# Fitting a minibinder to a glutathione S-transferase

A tryptophan sits on one helix of this site, with a phenylalanine on a nearby loop and a second hydrophobic patch on another helix. The target is glutathione S-transferase 1-like from Liolophura japonica, and the binder is a 70-residue minibinder.

Target sequence: MPAKYRLTYFNSRGRGEVIRLIFKVADEEFEDRRMTAEDWSSIKSETPFGQVPMLEVDGKVLAQSNTICRYLAREFGLAGKDVFEQARVDMFVDLVEDLLRPMVQILYEKDEIRKEEIKEKYAKETAPTILSQFEKHLAKNPSGFLVGDSLTWADLHFMNWLEKNWVGGKLPVETWNRFPKIKEHNKMVASLPRVKEWLETRPKTEL

Starting binder: SNITAEQLIGRTERFFAGEEDQTMEAVHEMIGDAQIIIKGDPNLTDDNRAILEEHLKMLQPRFKEMLSYF

Predicted structure:
């Protein structure tokens, strides 16, 4: 029988990985379709917006990575326990997006001198400023999660960002030493049994 | 997927000039089309092969950079 869920994304972690983590934490089966460059020409017309990730749910199609995450998180109990908790989950997801948005601006900067200036400001000012807000809110929540007393997809989205940028080396180690609650949160989320299992068994891609 | 070598070369040059779709999907598509043409086009000239190979050398690192930010 075909799987109820099929995710289509690049053979990389990125925005597809948060979706994969949601499936794995929920212990839900899905087809993880990792496309090659040669595949794209035949897949593009199946996508709602000419973009990936794309999720098929019993043949129905959903696009936009955070929309897919939110849909699945609501289905699997990872979106917050009530309407206000769901809003707080969205609040922290938006804060992760605030970390990502300037990186996209760096990517599209054509002037190499200006690009390096923006990268330096990002590492020294922008990212630490936003990270200090994560640190403050984590310090106030004795559960160690971003919202309430249980895991939500905000924690997974943040862990995915941290893995790319902390482990991947885009921020200096001395920056990370300023944020012990973020370090504790990252370690705690990565140690959750189904998260840990996926991190150990997932395809080992460069990115 | 039925793009000619000349059409792909033109698209890729316009991309580097900032005139085409700048998304990861577009870069991925240009890489895939170049690989298909290099592998399978019996009429591919030596000049166009060289240009497509140079384009891949530029596109593949760009795609990798995009993945590192997304």
């Amino acid at each position: 029988m075909p799987a109820k869920y099929r995710l289509t994304y690049f053979n990389s972690r990125g925005r597809g990985e948060v979706i994969r983590l949601i499936f794995k934490v929920a212990d839900e089966e899905f087809e993880d379709r990792r496309m090659t460059a040669e595949d794209w020409s035949s897949i593009k017309s199946e996508t709602p917006f000419g973009q990936v990730p794309m999720l098929e749910v019993d043949g129905k199609v959903l696009a936009q990575s955070n929309t897919i995450c939110r849909y699945l998180a609501r289905e699997f109990g990872l979106a917050g326990k009530d309407v206000f908790e769901q809003a707080r989950v969205d609040m922290f997801v938006d804060l992760v997006e605030d970390l990502l948005r300037p990186m996209v601006q760096i990517l599209y900067e054509k002037d190499e001198i200006r690009k390096e200036e923006i990268k330096e400001k990002y590492a020294k000012e922008t990212a630490p400023t936003i990270l200090s807000q994560f640190e403050k809110h984590l310090a106030k929540n004795p559960s160690g999660f971003l919202v309430g007393d249980s895991l939500t997809w905000a924690d997974l989205h943040f862990m995915n960002w941290l893995e790319k940028n902390w482990v991947g080396g885009k921020l200096p180690v001395e920056t990370w030493n300023r944020f012990p609650k973020i370090k504790e949160h990252n370690k705690m989320v990565a140690s959750l049994p189904r998260v840990k299992e996926w991190l150990e068994t997932r395809p080992k891609t460069e990115l | 997927s039925n793009i000619t070598a000349e059409q792909l070369i033109g698209r890729t040059e316009r991309f580097f000039a900032g005139e085409e779709d700048q998304t990861m999907e577009a870069v991925h598509e240009m890489i895939g089309d170049a690989q298909i043409i290099i592998k399978g086009d019996p009429n591919l000239t030596d000049d166009n092969r060289a240009i497509l190979e140079e384009h891949l050398k530029m596109l593949q690192p760009r795609f990798k950079e995009m993945l590192s930010y997304f």

Every structure and every gain or loss in binding here comes from computation, with no measurement to confirm it. Each round edits the binder's working design, the best so far, and is compared with it.

## 1. What do Glu25Asp and Lys39Met do?

In the binder's second helix, Glu25 rests against the target's Phe10, Trp40 and Gln51 and hydrogen-bonds to its Val52 backbone, while Lys39 pairs with target Glu38. The modelled interaction gets much weaker, with no reliable placement for the binder. Aspartate may be too short, and methionine cannot form a salt bridge.

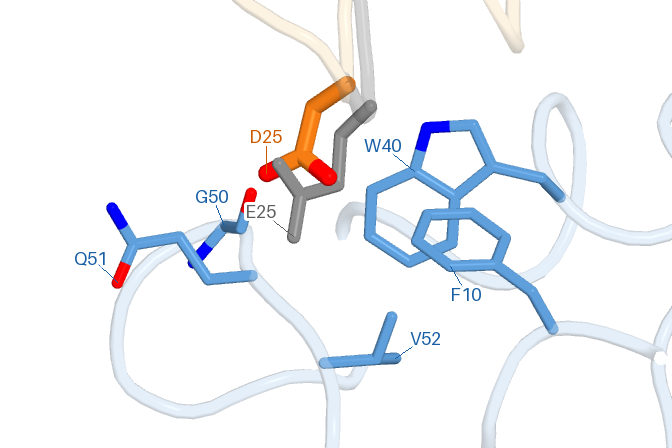
Glu25Asp near target Phe10, Trp40 and Val52, with the old side chain gray, the new one orange and target residues blue. The close-ups each come from a single predicted structure, whose polar contacts are dashed; a bond that most other predictions lack is treated as absent in the text.

## 2. How do Gln35Arg and Phe63Leu fare?

Gln35 grazes the target's Ala37 and Glu38, and Phe63, in the third helix, leans on its Phe10. The pair is predicted to strengthen binding and enters the working design. Arg35 forms a salt bridge with Glu38, while Leu63 makes no lasting contact, so the charge pairing is the likelier help.

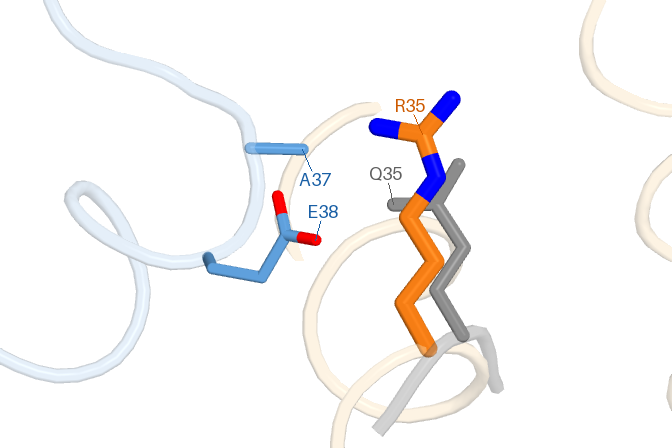
Gln35Arg beside target Ala37 and Glu38.

## 3. What about Thr23Met, Gly32Tyr, Tyr69Glu and Phe70Thr?

Thr23 and Gly32 only brush the target. Tyr69 covers its Met103, Ile106 and Leu107, and Phe70 touches its Val104. This variant scores far below the working design and finds no convincing pose. Placing a charge against that hydrophobic patch is one plausible cost among several.

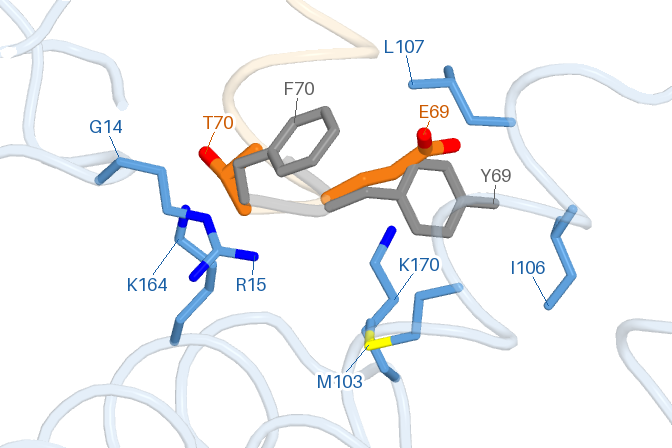
Tyr69Glu and Phe70Thr, laid onto the earlier design's pose, near target Met103, Leu107 and Lys164.

## 4. Do Arg35Tyr and Phe70Ile matter?

Arg35 pairs with target Glu38, and the terminal Phe70 meets target Val104 and bonds through its backbone to Lys164. Predicted binding is about level, so neither edit is kept. Ile70 retains the backbone bond. Tyr35 still touches Glu38, and binder Lys39 takes over the salt bridge, perhaps compensating.

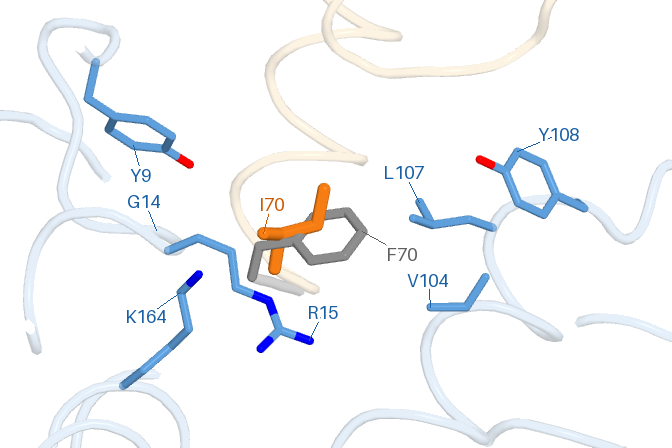
Phe70Ile near target Val104 and Lys164.

## 5. Where do Glu29Thr and Arg62Tyr lead?

Glu29 forms a salt bridge with target Lys44. Arg62 bonds to the target's Leu107 backbone, close to the like-charged Lys115. The result is expected to be a much weaker binder. Tyr62 keeps the backbone bond and Thr29 bonds to target Trp40, but the salt bridge is gone, a possible cause.

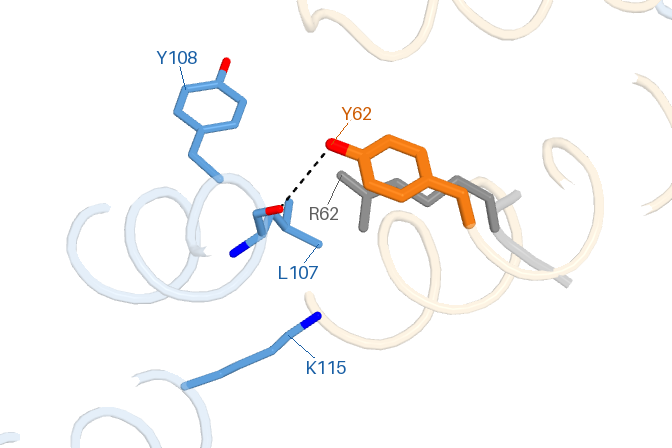
Arg62Tyr beside target Leu107 and Lys115.

## 6. What follows from Ser1Leu, Asp33Leu, Ile36Lys and Tyr69Ile?

Ser1 skims target Ser41, Asp33 hydrogen-bonds to it, Ile36 lies against target Glu38, and Tyr69 spans the Met103 patch. Together the edits are predicted to diminish binding. Lys36 adds hydrogen bonds, but Leu33 gives one up and Ile69 no longer reaches target Ile106 or Lys170. No single culprit stands out.

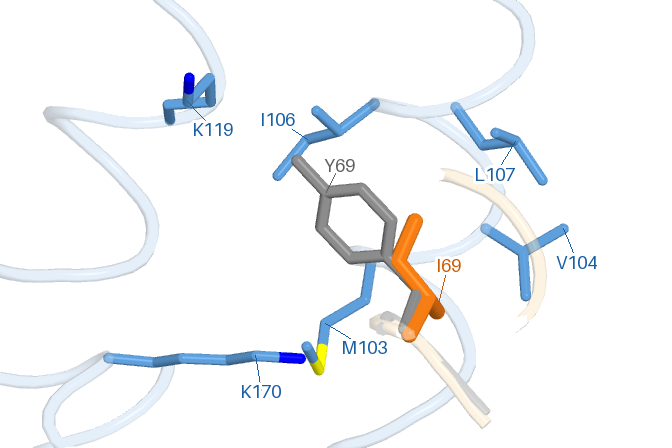
Tyr69Ile near target Met103, Ile106 and Leu107.

## 7. How do Arg35Lys and Ser68Ala compare?

Arg35 holds target Glu38, while Ser68 hydrogen-bonds to target Lys170. The modelled interaction gets weaker. Ala68 still bonds through its backbone, but Lys35 touches Glu38 without forming a salt bridge. Unlike in round 4, nothing replaces that bridge, which may explain the difference.

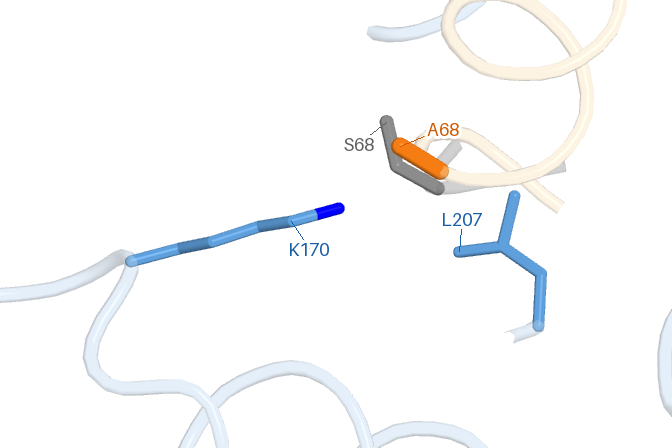
Ser68Ala beside target Lys170 and Leu207.

## 8. What comes of Thr23Leu, Glu29Lys, Ile36Ala and Tyr69Ile?

On the target, Thr23 grazes Tyr108, Glu29 pairs with Lys44, Ile36 meets Glu38 and Tyr69 covers the Met103 patch. The set is predicted to weaken binding sharply, leaving no dependable pose. Lys29 would face another positive charge, probably an unfavorable arrangement.

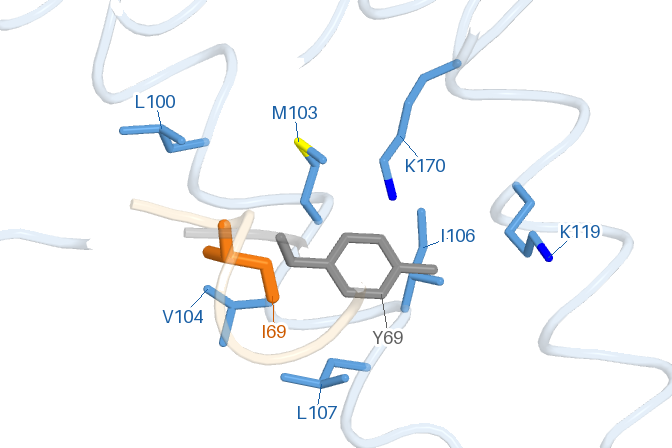
Tyr69Ile near target Met103, Leu107 and Lys170.

## 9. What happens with Glu25Asp and Arg35Gln?

Glu25 sits against target Trp40 and Gln51 and bonds to the Val52 backbone, while Arg35 pairs with target Glu38. The variant scores far below the working design, with its placement uncertain. Both aspartate variants lose the pose, hinting that position 25 needs reach, though neither tests the edit alone.

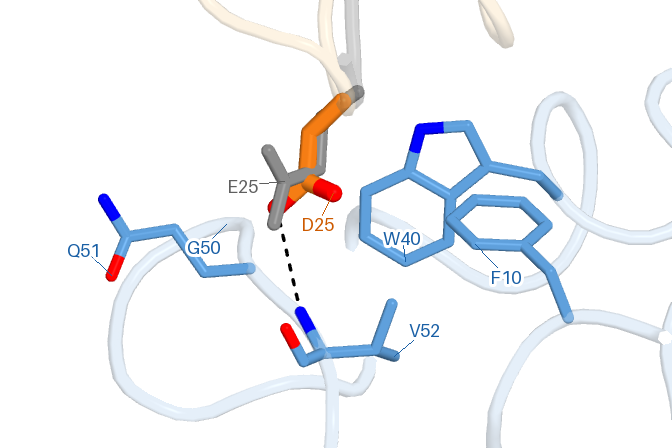
Glu25Asp near target Trp40, Gln51 and Val52.

## 10. What is the effect of Glu29Ala and Ile31His?

Glu29 is the partner of target Lys44, and Ile31 rests on target Ala37. Predicted binding falls steeply, and no clear pose emerges. Losing the salt bridge could be responsible, as could putting a polar ring against a methyl group.

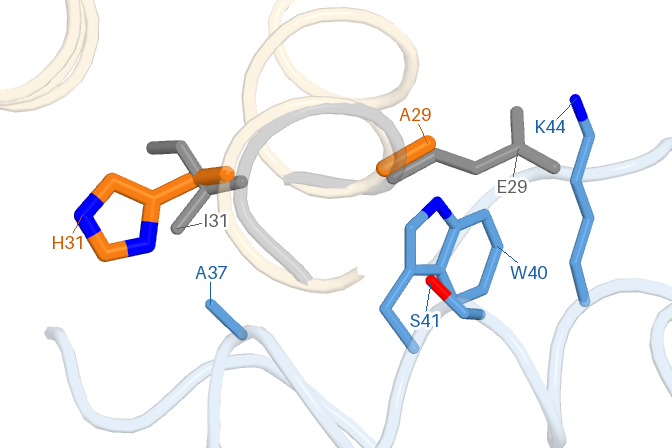
Glu29Ala and Ile31His near target Ala37, Trp40 and Lys44.

## 11. How do Gln22Arg, Glu25Ile, Glu29Gln and Tyr69Trp play out?

Gln22 touches target Tyr108, Glu25 meets target Trp40, Glu29 pairs with target Lys44, and Tyr69 lies across the Met103 patch. A much weaker binder is expected, and its position is unresolved. Glutamine keeps the shape of Glu29 without its charge, but the other edits obscure that comparison.

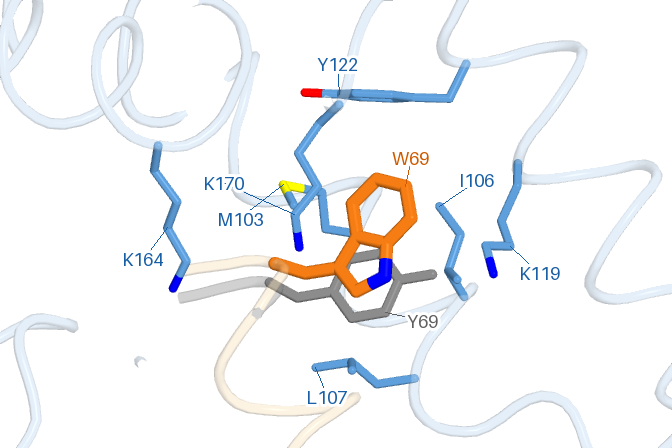
Tyr69Trp near target Met103, Ile106 and Leu107.

## 12. What do Ile31Trp and Phe70Gln bring?

Ile31 contacts target Ala37, and Phe70 contacts target Val104. The modelled interaction gets far weaker, without a trustworthy pose. Tryptophan may crowd Ala37, and glutamine removes a hydrophobic group from the binder's tail.

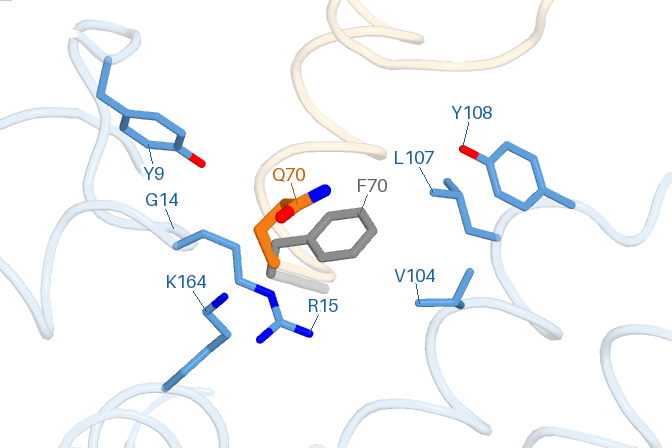
Phe70Gln near target Val104, Leu107 and Lys164.

## 13. What changes with Glu25Met and His28Phe?

Glu25 lies against target Trp40 and Gln51 and bonds to the Val52 backbone. His28 touches target Phe10, Ala37 and Trp40. These edits are predicted to boost binding greatly, and both join the working design.

Met25 nestles among the target's Phe10, Trp40, Gln51 and Val52, while Phe28 extends its contacts to Met35 and Thr36. Long, flexible methionine probably suits these aromatic surroundings better than a charge that must shed water.

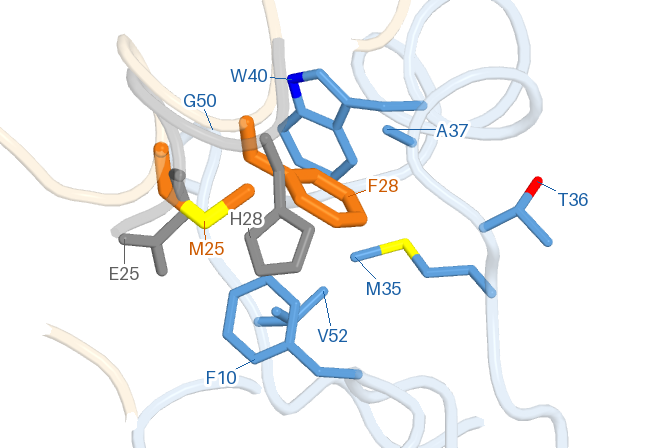
Glu25Met and His28Phe among target Phe10, Met35, Trp40 and Val52.

## 14. Where do Ile36Ala and Arg62Tyr leave the design?

Ile36 leans on target Glu38, and Arg62 bonds to the target's Leu107 backbone. The variant scores well below the working design. Neither new side chain keeps a steady contact, which likely accounts for the large drop. Tyr62 has now appeared in two steep declines, always with a second edit.

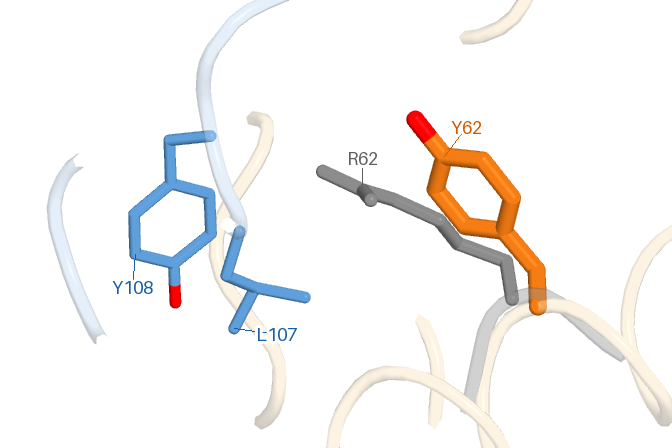
Arg62Tyr beside target Leu107 and Tyr108.

## 15. What about Met24Ile, Phe28Thr, Arg35His and Tyr69Ile?

Met24 and Phe28 both touch target Phe10, Arg35 pairs with target Glu38, and Tyr69 covers the Met103 patch. The modelled interaction is essentially unchanged, and the working design stays. Ile24 keeps Phe10, while Thr28 and Ile69 touch fewer target residues. New backbone bonds from the binder's tail, and Lys39 again pairing with Glu38, may offset the losses.

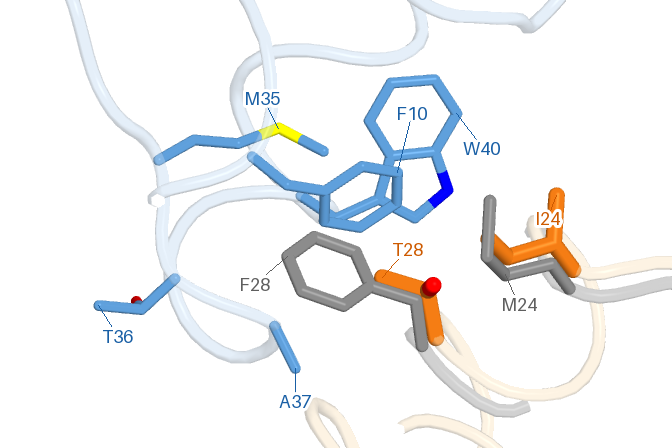
Phe28Thr and Met24Ile near target Phe10, Ala37 and Trp40.

## 16. How do Phe15Tyr and Met25Glu fare?

Phe15, in the first helix, has no regular target contact, while Met25 fills the space by target Phe10 and Trp40. The pair is predicted to weaken binding. Glu25 regains its hydrogen bonds and Tyr15 stays off the interface. This points to methionine as part of the gain in round 13, although an indirect effect of Tyr15 remains possible.

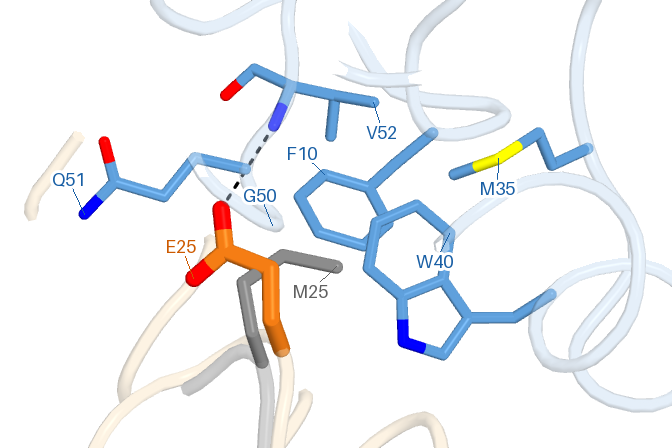
Met25Glu among target Phe10, Trp40, Gln51 and Val52.

## 17. What do Glu29Tyr, Ile36Val, Ser68Pro and Phe70Met do?

On the target, Glu29 meets Trp40 and Lys44, Ile36 touches Glu38, Ser68 bonds to Lys170, and Phe70 now only skims Arg15 and its surroundings. This is expected to be a far weaker binder, with no settled pose. The Lys44 pairing is removed again, and proline may distort the third helix.

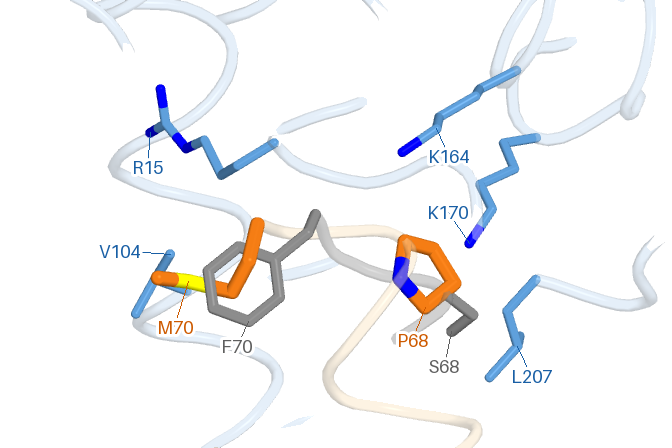
Phe70Met and Ser68Pro near target Arg15, Lys164 and Lys170.

## 18. What comes of Gln60Glu, Leu63Phe, Met66Phe and Phe70Leu?

Gln60 and Leu63 lack steady target contacts, Met66 rests on target Leu107 and Tyr108, and Phe70 hardly reaches the surface. The modelled interaction gets stronger, so all four are kept. Phe63 returns to target Phe10, Phe66 lies against Leu107 and Tyr108, and Leu70 reaches Leu107, while Glu60 stays clear. Fuller hydrophobic packing is the likely reason, with no edit separable from the rest.

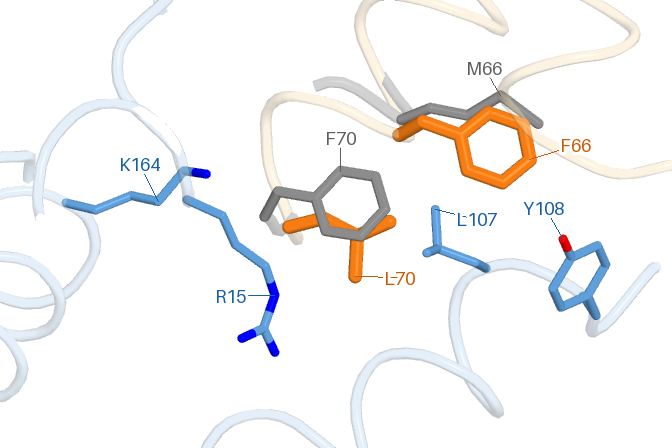
Phe70Leu and Met66Phe beside target Leu107 and Tyr108.

## What this target wants

The design from round 18 is the best overall. It is predicted to bind far more strongly than the start, with a confidently modelled interface.

Final binder: SNITAEQLIGRTERFFAGEEDQTMMAVFEMIGDARIIIKGDPNLTDDNRAILEEHLKMLEPRFKEFLSYL

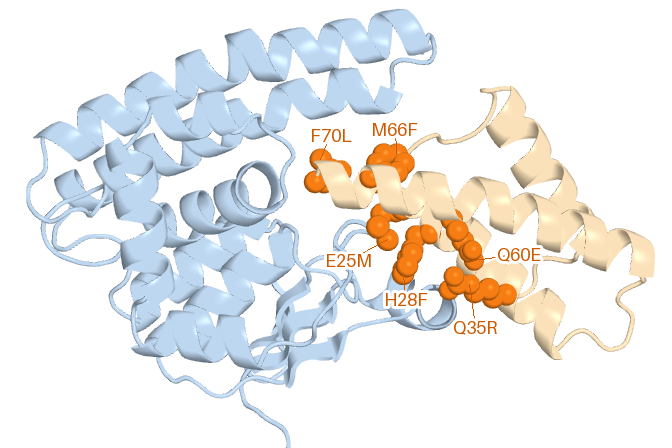
The final complex, with the target pale blue, the binder pale orange and side chains that differ from the start as orange spheres.

The predictions favor hydrophobic cover for the target's Phe10 and Trp40, supplied by binder Met25 and Phe28, with Met24, Phe63 and Leu67 also on Phe10. Position 25 appears to need a long side chain, while 28 tolerates threonine in one combination. Around target Leu107, they favor the nonpolar surfaces of binder Phe66, Tyr69 and Leu70, with Arg62 bonding to the backbone.

Charge pairs complete the modelled interface: binder Glu29 with target Lys44, and Arg35, or Lys39 in its place, with target Glu38. Every variant lacking Glu29 scores far lower, though all carry other edits. With the same caveat, the predictions argue against aspartate at 25, large rings at 31, alanine at 36, tyrosine at 62 and polar replacements for the hydrophobic tail.